Biochemist: This site on an Actinomycetes single-stranded DNA-binding protein mixes arginines and glutamates with hydrophobic side chains. How does a nanobody cover the greasy parts while accommodating so much charge?

The target is: MSAPTNEGTTPSSQETVEAVNDVRLVGRLAAPAESRELPSGDTLVAFRVVVDRPPGQQQRQRVDALECVVWSGRVKRSVRTWREGDVVEVSGSIRRRFFRTAVGTGSRVEVEVRSGRVLRRARSG

The starting nanobody, numbered sequentially like the target, is: QLQLVESGGGLVQAGGSMRLSCAASRNIIDFLTGWHRQAPGKQRELVAKIQDDDTDYADSVKGRFTISRDNTKNTVYLQMNSLKVEDTAVYYCAAASLYNGESYWGQGTQVTVSS

The predicted pose of the binder on its target:
């Protein structure tokens, strides 16, 4: 009986081939991060990372502006120091958030950032 | 603040086709957009909505209506084919911010389907 290693099942955390939802982005910060208060009273910090698409397709205007959110206080404090144009690295998970609107149910995919750092500052003023 | 202006409504015979347009005053890429309609004496109902490439339709219009969006023109379309008298209504363009859920509505355009 050979192992049918199709991403395995989801056993306990000690023995698992667990689900993988792991995102790493390197790109430039599009604008200073914004604080956002939710209806629950919780706050988050939101920002956008602009990532060039991979080489091999020569459309120089092909970038992705990817929405990122931060819940962790330590990461929030770090992200608040980031400046527009900084080259940053973020790691986290992709999350789909659903919400009701008068138009119907919508959803938004965001990177929930667990860690991040500045790789290169924009030109300091 | 987002302004929405519908156009393309009017009188059409049953079995005919009509295309509605909704021009937005600015970029709509971060919005859920769609069409609702309200027939005389009825409550407003969702007809179709679109977010990115995901579309959804009321059961009563599936297969006959197609929603589409051109983000470069900030415009949402509703192609209505095989129209029925029951499709007679005021059609409203609507948008909701994917960021905070705030909703915006057009003034509406009348579609009248005669038998």

Structural biologist: We can compare each mutant with the incumbent, the best design so far. All structures and binding effects here are computed, and none is measured in a laboratory.

Biochemist: What does Q51→R do in the binder's CDR2?

Structural biologist: Q51 hydrogen-bonds to the backbone of target S107. The mutant is far less likely to bind, by the model. It has no reliable pose; arginine may be too long to preserve that bond.

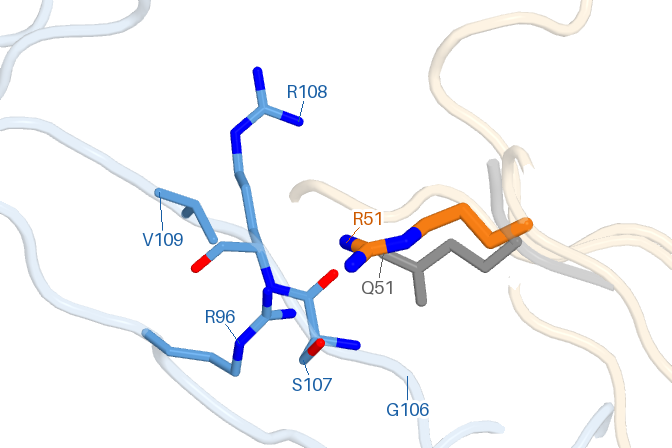
Q51→R near target G106, S107 and R108, with the old side chain gray, the new one orange and target residues blue. The close-ups each come from a single predicted structure, whose polar contacts are dashed; a bond that most other predictions lack is treated as absent in the text.

Biochemist: And S103→F, in CDR3?

Structural biologist: Binder S103 grazes target A102 and V103. The mutation is predicted to weaken binding. No convincing placement emerges, perhaps because the ring lacks room.

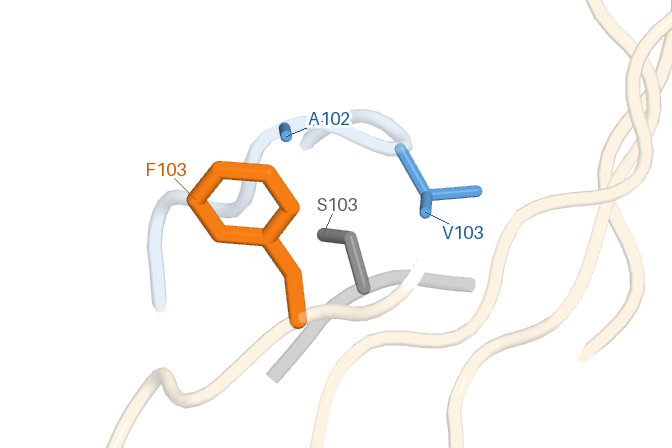
S103→F beside target A102 and V103.

Biochemist: What about A94→I, at the base of CDR3?

Structural biologist: A94 rests against target V103. By the model, this mutant is less likely to bind. Its pose is uncertain, but a branched side chain could crowd the valine.

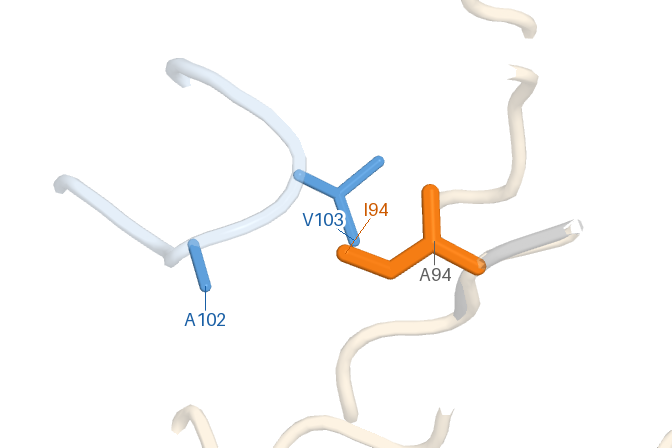
A94→I with target A102 and V103.

Biochemist: Next door, A95→L?

Structural biologist: A95 only brushes target V103. Predicted binding is about the same, so the incumbent stays. Leucine remains peripheral, although binder K49 gains contact with target G104.

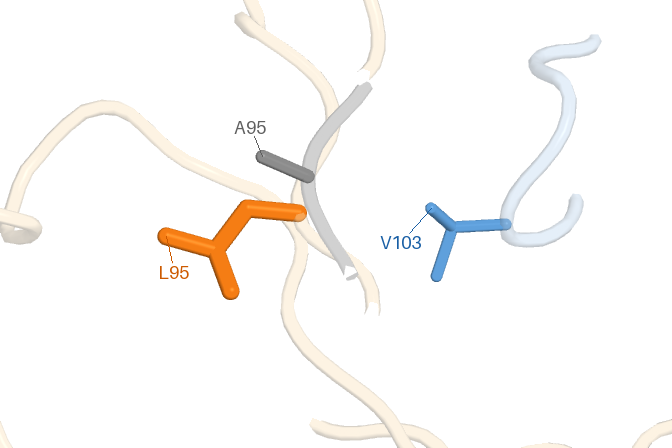
A95→L near target V103.

Biochemist: How does T33→I fare in CDR1?

Structural biologist: T33 also lies at the fringe of target V103. The model finds binding about equally likely. Isoleucine adds little contact, binder A94 loses its packing against that valine, and the mutation is dropped.

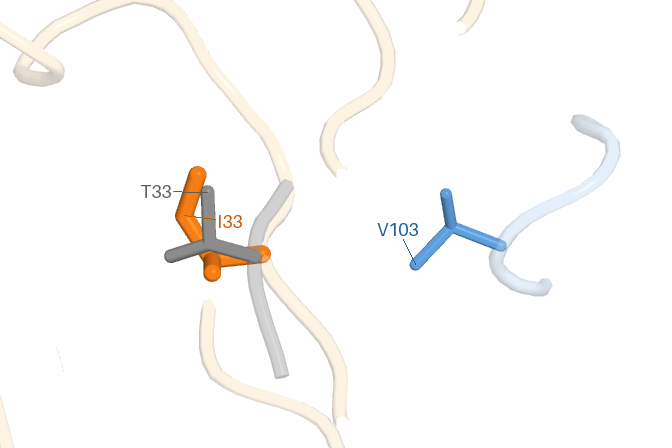
T33→I near target V103.

Biochemist: What happens with G101→R in CDR3?

Structural biologist: Binder G101 scarcely reaches target T101. The mutation is predicted to strengthen binding and joins the incumbent. Arginine lies against target F99, which probably outweighs its proximity to positive target R97 and the lost contact between binder Y99 and target R36.

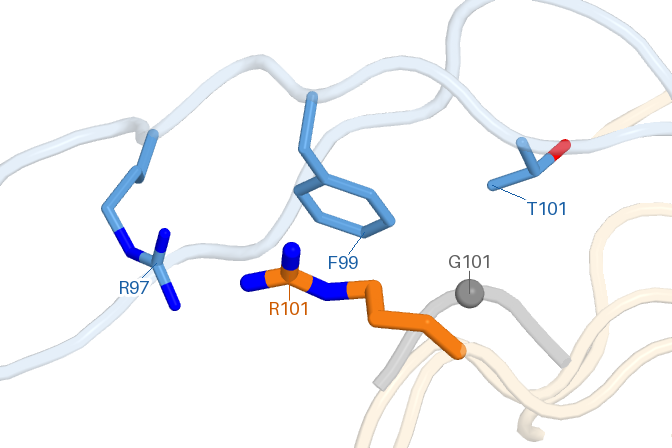
G101→R with target R97, F99 and T101.

Biochemist: And R101→P at that same position?

Structural biologist: The arginine covers target F99, near R97. With proline, the design is less likely to bind, by the model. Proline just skims target P39. Binder Y99 regains target R36 but leaves E67, and losing the arginine's packing is the likely cost.

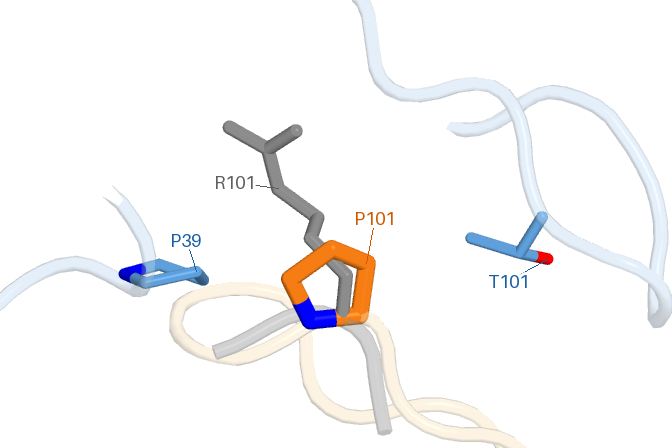
R101→P with target P39 and T101.

Biochemist: What of D30→N in CDR1?

Structural biologist: In this incumbent, D30 has no lasting target contact. Predicted binding is essentially unchanged. Asparagine finds no partner either, and aspartate stays.

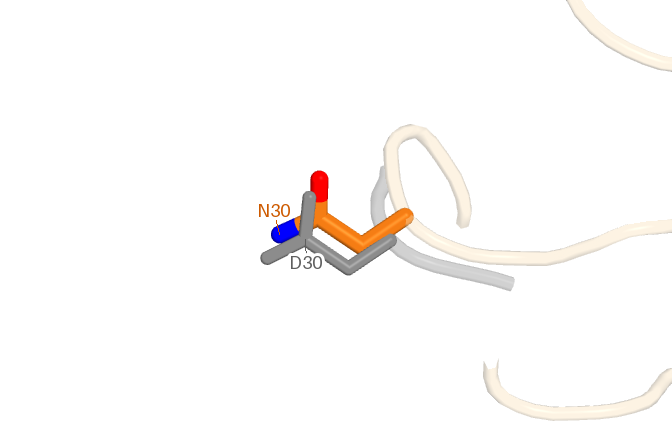
D30→N, with no target residue near enough to draw.

Biochemist: And its neighbour, I29→R?

Structural biologist: I29 also lacks a consistent partner. This mutant is far more likely to bind, by the model, and becomes the incumbent. The pose shifts: R29 lies against target R48 despite their like charges, and its backbone hydrogen-bonds to target R108. Binder D30 now forms salt bridges with target R36 and R108. These plausibly outweigh its approach to target E67 and binder Y99's lost packing against target E67 and R108.

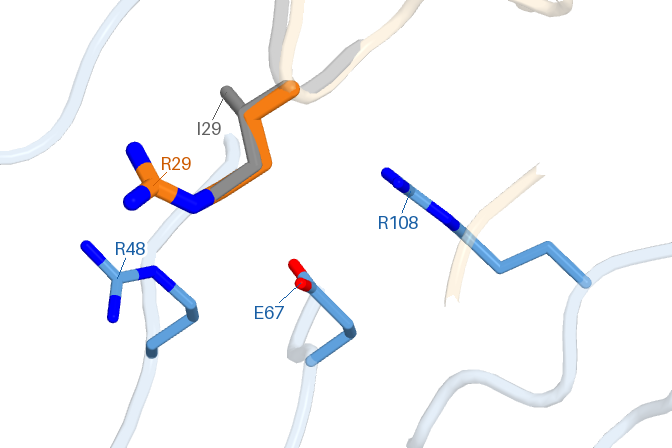
I29→R with target R48, E67 and R108.

Biochemist: What does D30→N do in this background?

Structural biologist: D30 now pairs with target R36 and R108, close to E67. The mutation is predicted to weaken binding greatly. Asparagine holds no partner, the pose moves, and binder R29 loses its contacts. The negative charge apparently matters once the pose brings it to those arginines.

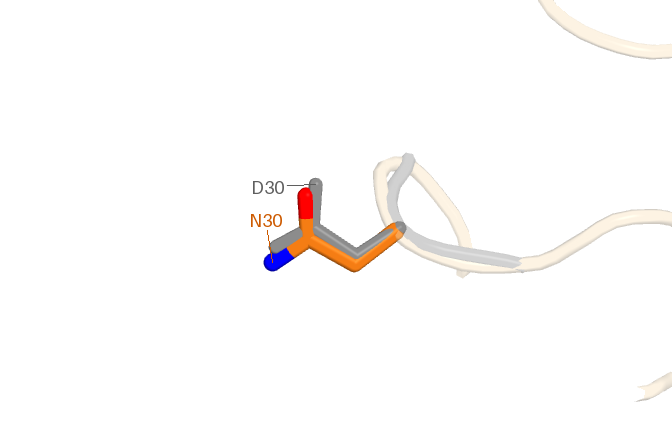
D30→N in the R29 background, with no target residue within drawing range.

Biochemist: Back in CDR3, S97→G?

Structural biologist: Binder S97 lightly touches target T101. The mutation is predicted to strengthen binding, and it is kept. Glycine's own contact is just as faint, but binder Y99 gains packing against target E110, while binder R26 nears target R36. Added backbone freedom may help the loop settle.

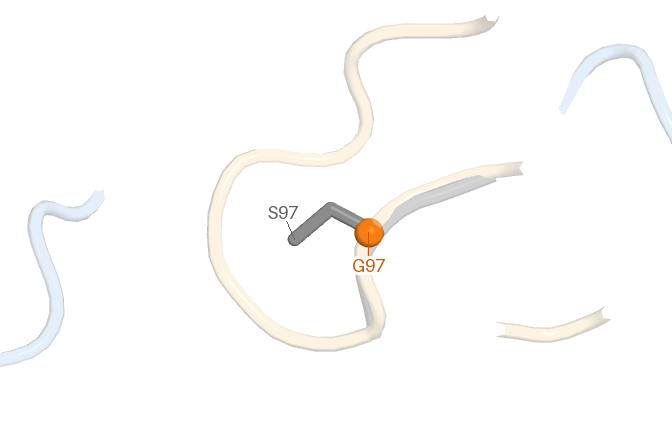
S97→G, with no target residue close enough to show.

Biochemist: How about Y99→L?

Structural biologist: Binder Y99 nestles among target R36, L44, V69, R97 and E110, hydrogen-bonding to the last. By the model, the mutant is far less likely to bind. Leucine contacts only target R108, and binder R29 loses its packing and hydrogen bond, though binder H36 gains a bond to the target A102 backbone. The site seems to need tyrosine's ring, its hydroxyl or both.

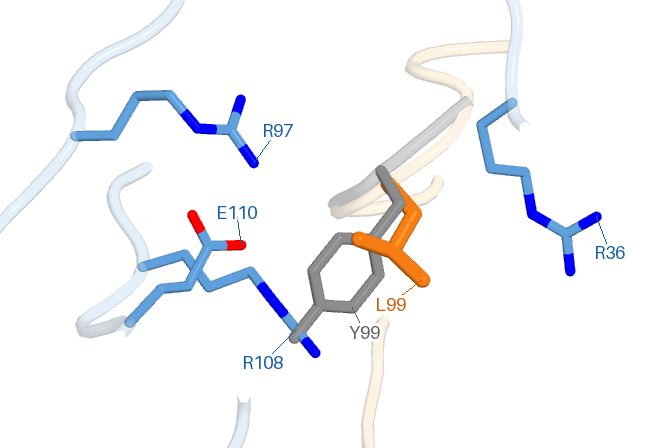
Y99→L with target R36, R97, R108 and E110.

Biochemist: And L32→E in CDR1?

Structural biologist: L32 sits against target V103. Glutamate is predicted to weaken binding sharply. There is no dependable pose, but burying a charge against valine would probably be costly.

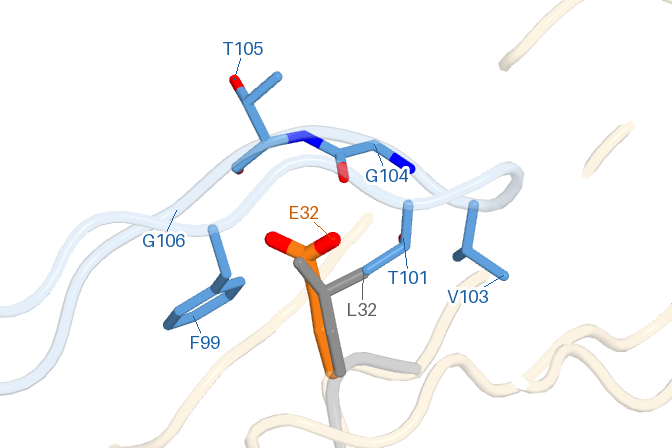
L32→E near target T101, V103 and G104.

Biochemist: What does G34→I do?

Structural biologist: G34 hardly meets target V103. The mutant is far less likely to bind, by the model. Isoleucine does reach the valine, but binder A96 loses it and binder K49 loses target G104. The extra bulk may displace existing packing.

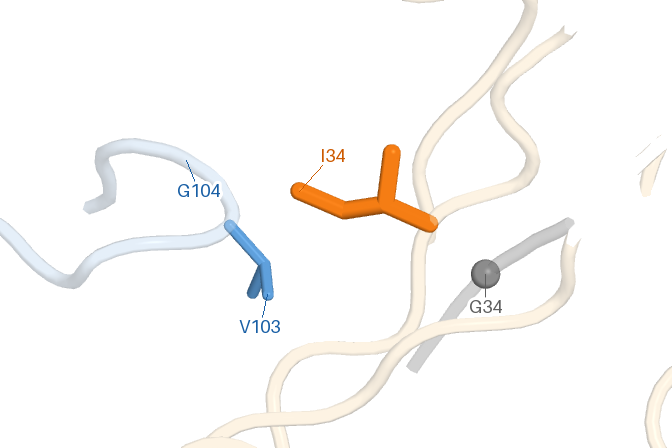
G34→I beside target V103 and G104.

Biochemist: What about reversing a charge with R29→E?

Structural biologist: R29 contacts target R48 and, through its backbone, R108. The reversal is predicted to weaken binding greatly. Glutamate makes no stable contact, even though its charge complements theirs. Since isoleucine makes none either, arginine's reach and shape may be what counts.

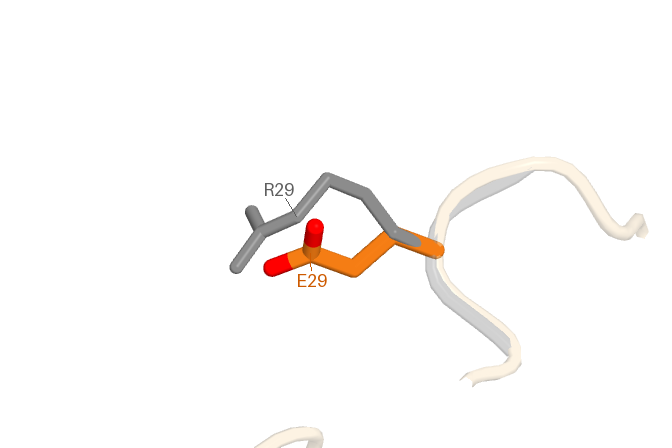
R29→E, with no target residue near enough to appear.

Biochemist: And K49→L in CDR2?

Structural biologist: K49 lies against target G104 and hydrogen-bonds to the T105 backbone. The mutant is about as likely to bind, by the model, so lysine stays. Leucine and binder W105 now meet target V103, while binder H36 trades packing there for a bond to its backbone. Gains and losses may cancel.

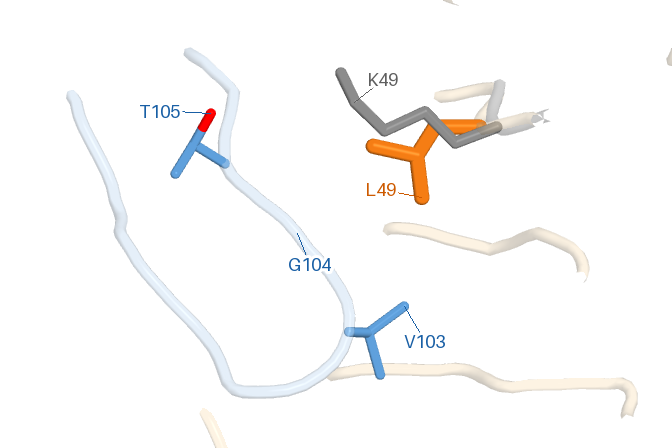
K49→L with target V103, G104 and T105.

Biochemist: How does N100→G fare in CDR3?

Structural biologist: N100 only skirts target E37 and P39. The change is predicted to weaken binding. Glycine still grazes target E37, but binder R101 leaves target F99, suggesting that asparagine helps position its neighbour.

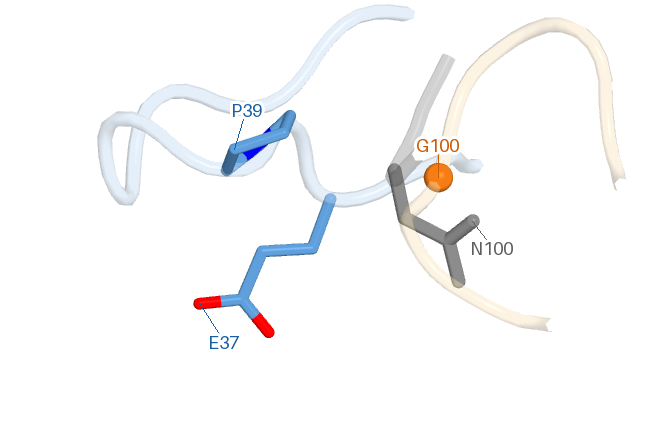
N100→G near target E37 and P39.

Biochemist: And S103→I?

Structural biologist: Binder S103 now just brushes target A102. By the model, this mutant is less likely to bind. Isoleucine presses against target A102 and V103, and binder Y99 and W105 gain contacts, but binder L32 loses target V103. As with phenylalanine, bulk here may disturb the fit.

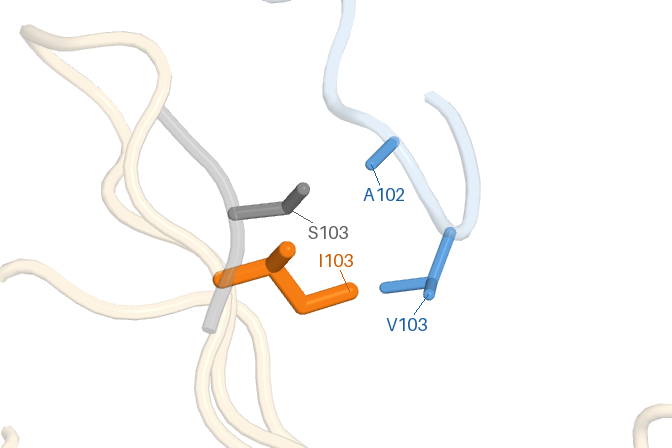
S103→I beside target A102 and V103.

Biochemist: Which design comes out best overall?

Structural biologist: The one carrying I29→R, S97→G and G101→R. By the model, it is far more likely to bind than the starting nanobody, and its interface is confidently predicted.

Its sequence is: QLQLVESGGGLVQAGGSMRLSCAASRNIRDFLTGWHRQAPGKQRELVAKIQDDDTDYADSVKGRFTISRDNTKNTVYLQMNSLKVEDTAVYYCAAAGLYNRESYWGQGTQVTVSS

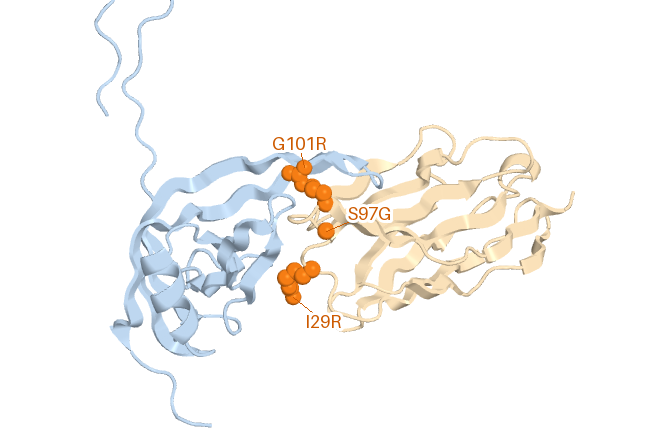
The final complex, with the target pale blue, the binder pale orange and side chains that differ from the start as orange spheres.

Biochemist: So what does this target want from a binder?

Structural biologist: The predictions favor a close, uncharged fit around target V103, supplied by binder L32, H36, A94 and A96. In CDR3 they favor tyrosine at 99 reaching target E110 and arginine at 101 covering target F99, with glycine at 97 and asparagine at 100 probably shaping the loop. In CDR1 they favor arginine at 29 together with aspartate at 30, which bridges target R36 and R108. In CDR2 they favor keeping Q51, bonded to the target S107 backbone.

They disfavor added bulk at binder positions 34, 94 and 103, arginine at 51, and glutamate at 29 or 32. Even on this arginine-rich surface, a negative charge appears to help only where the pose gives it a partner.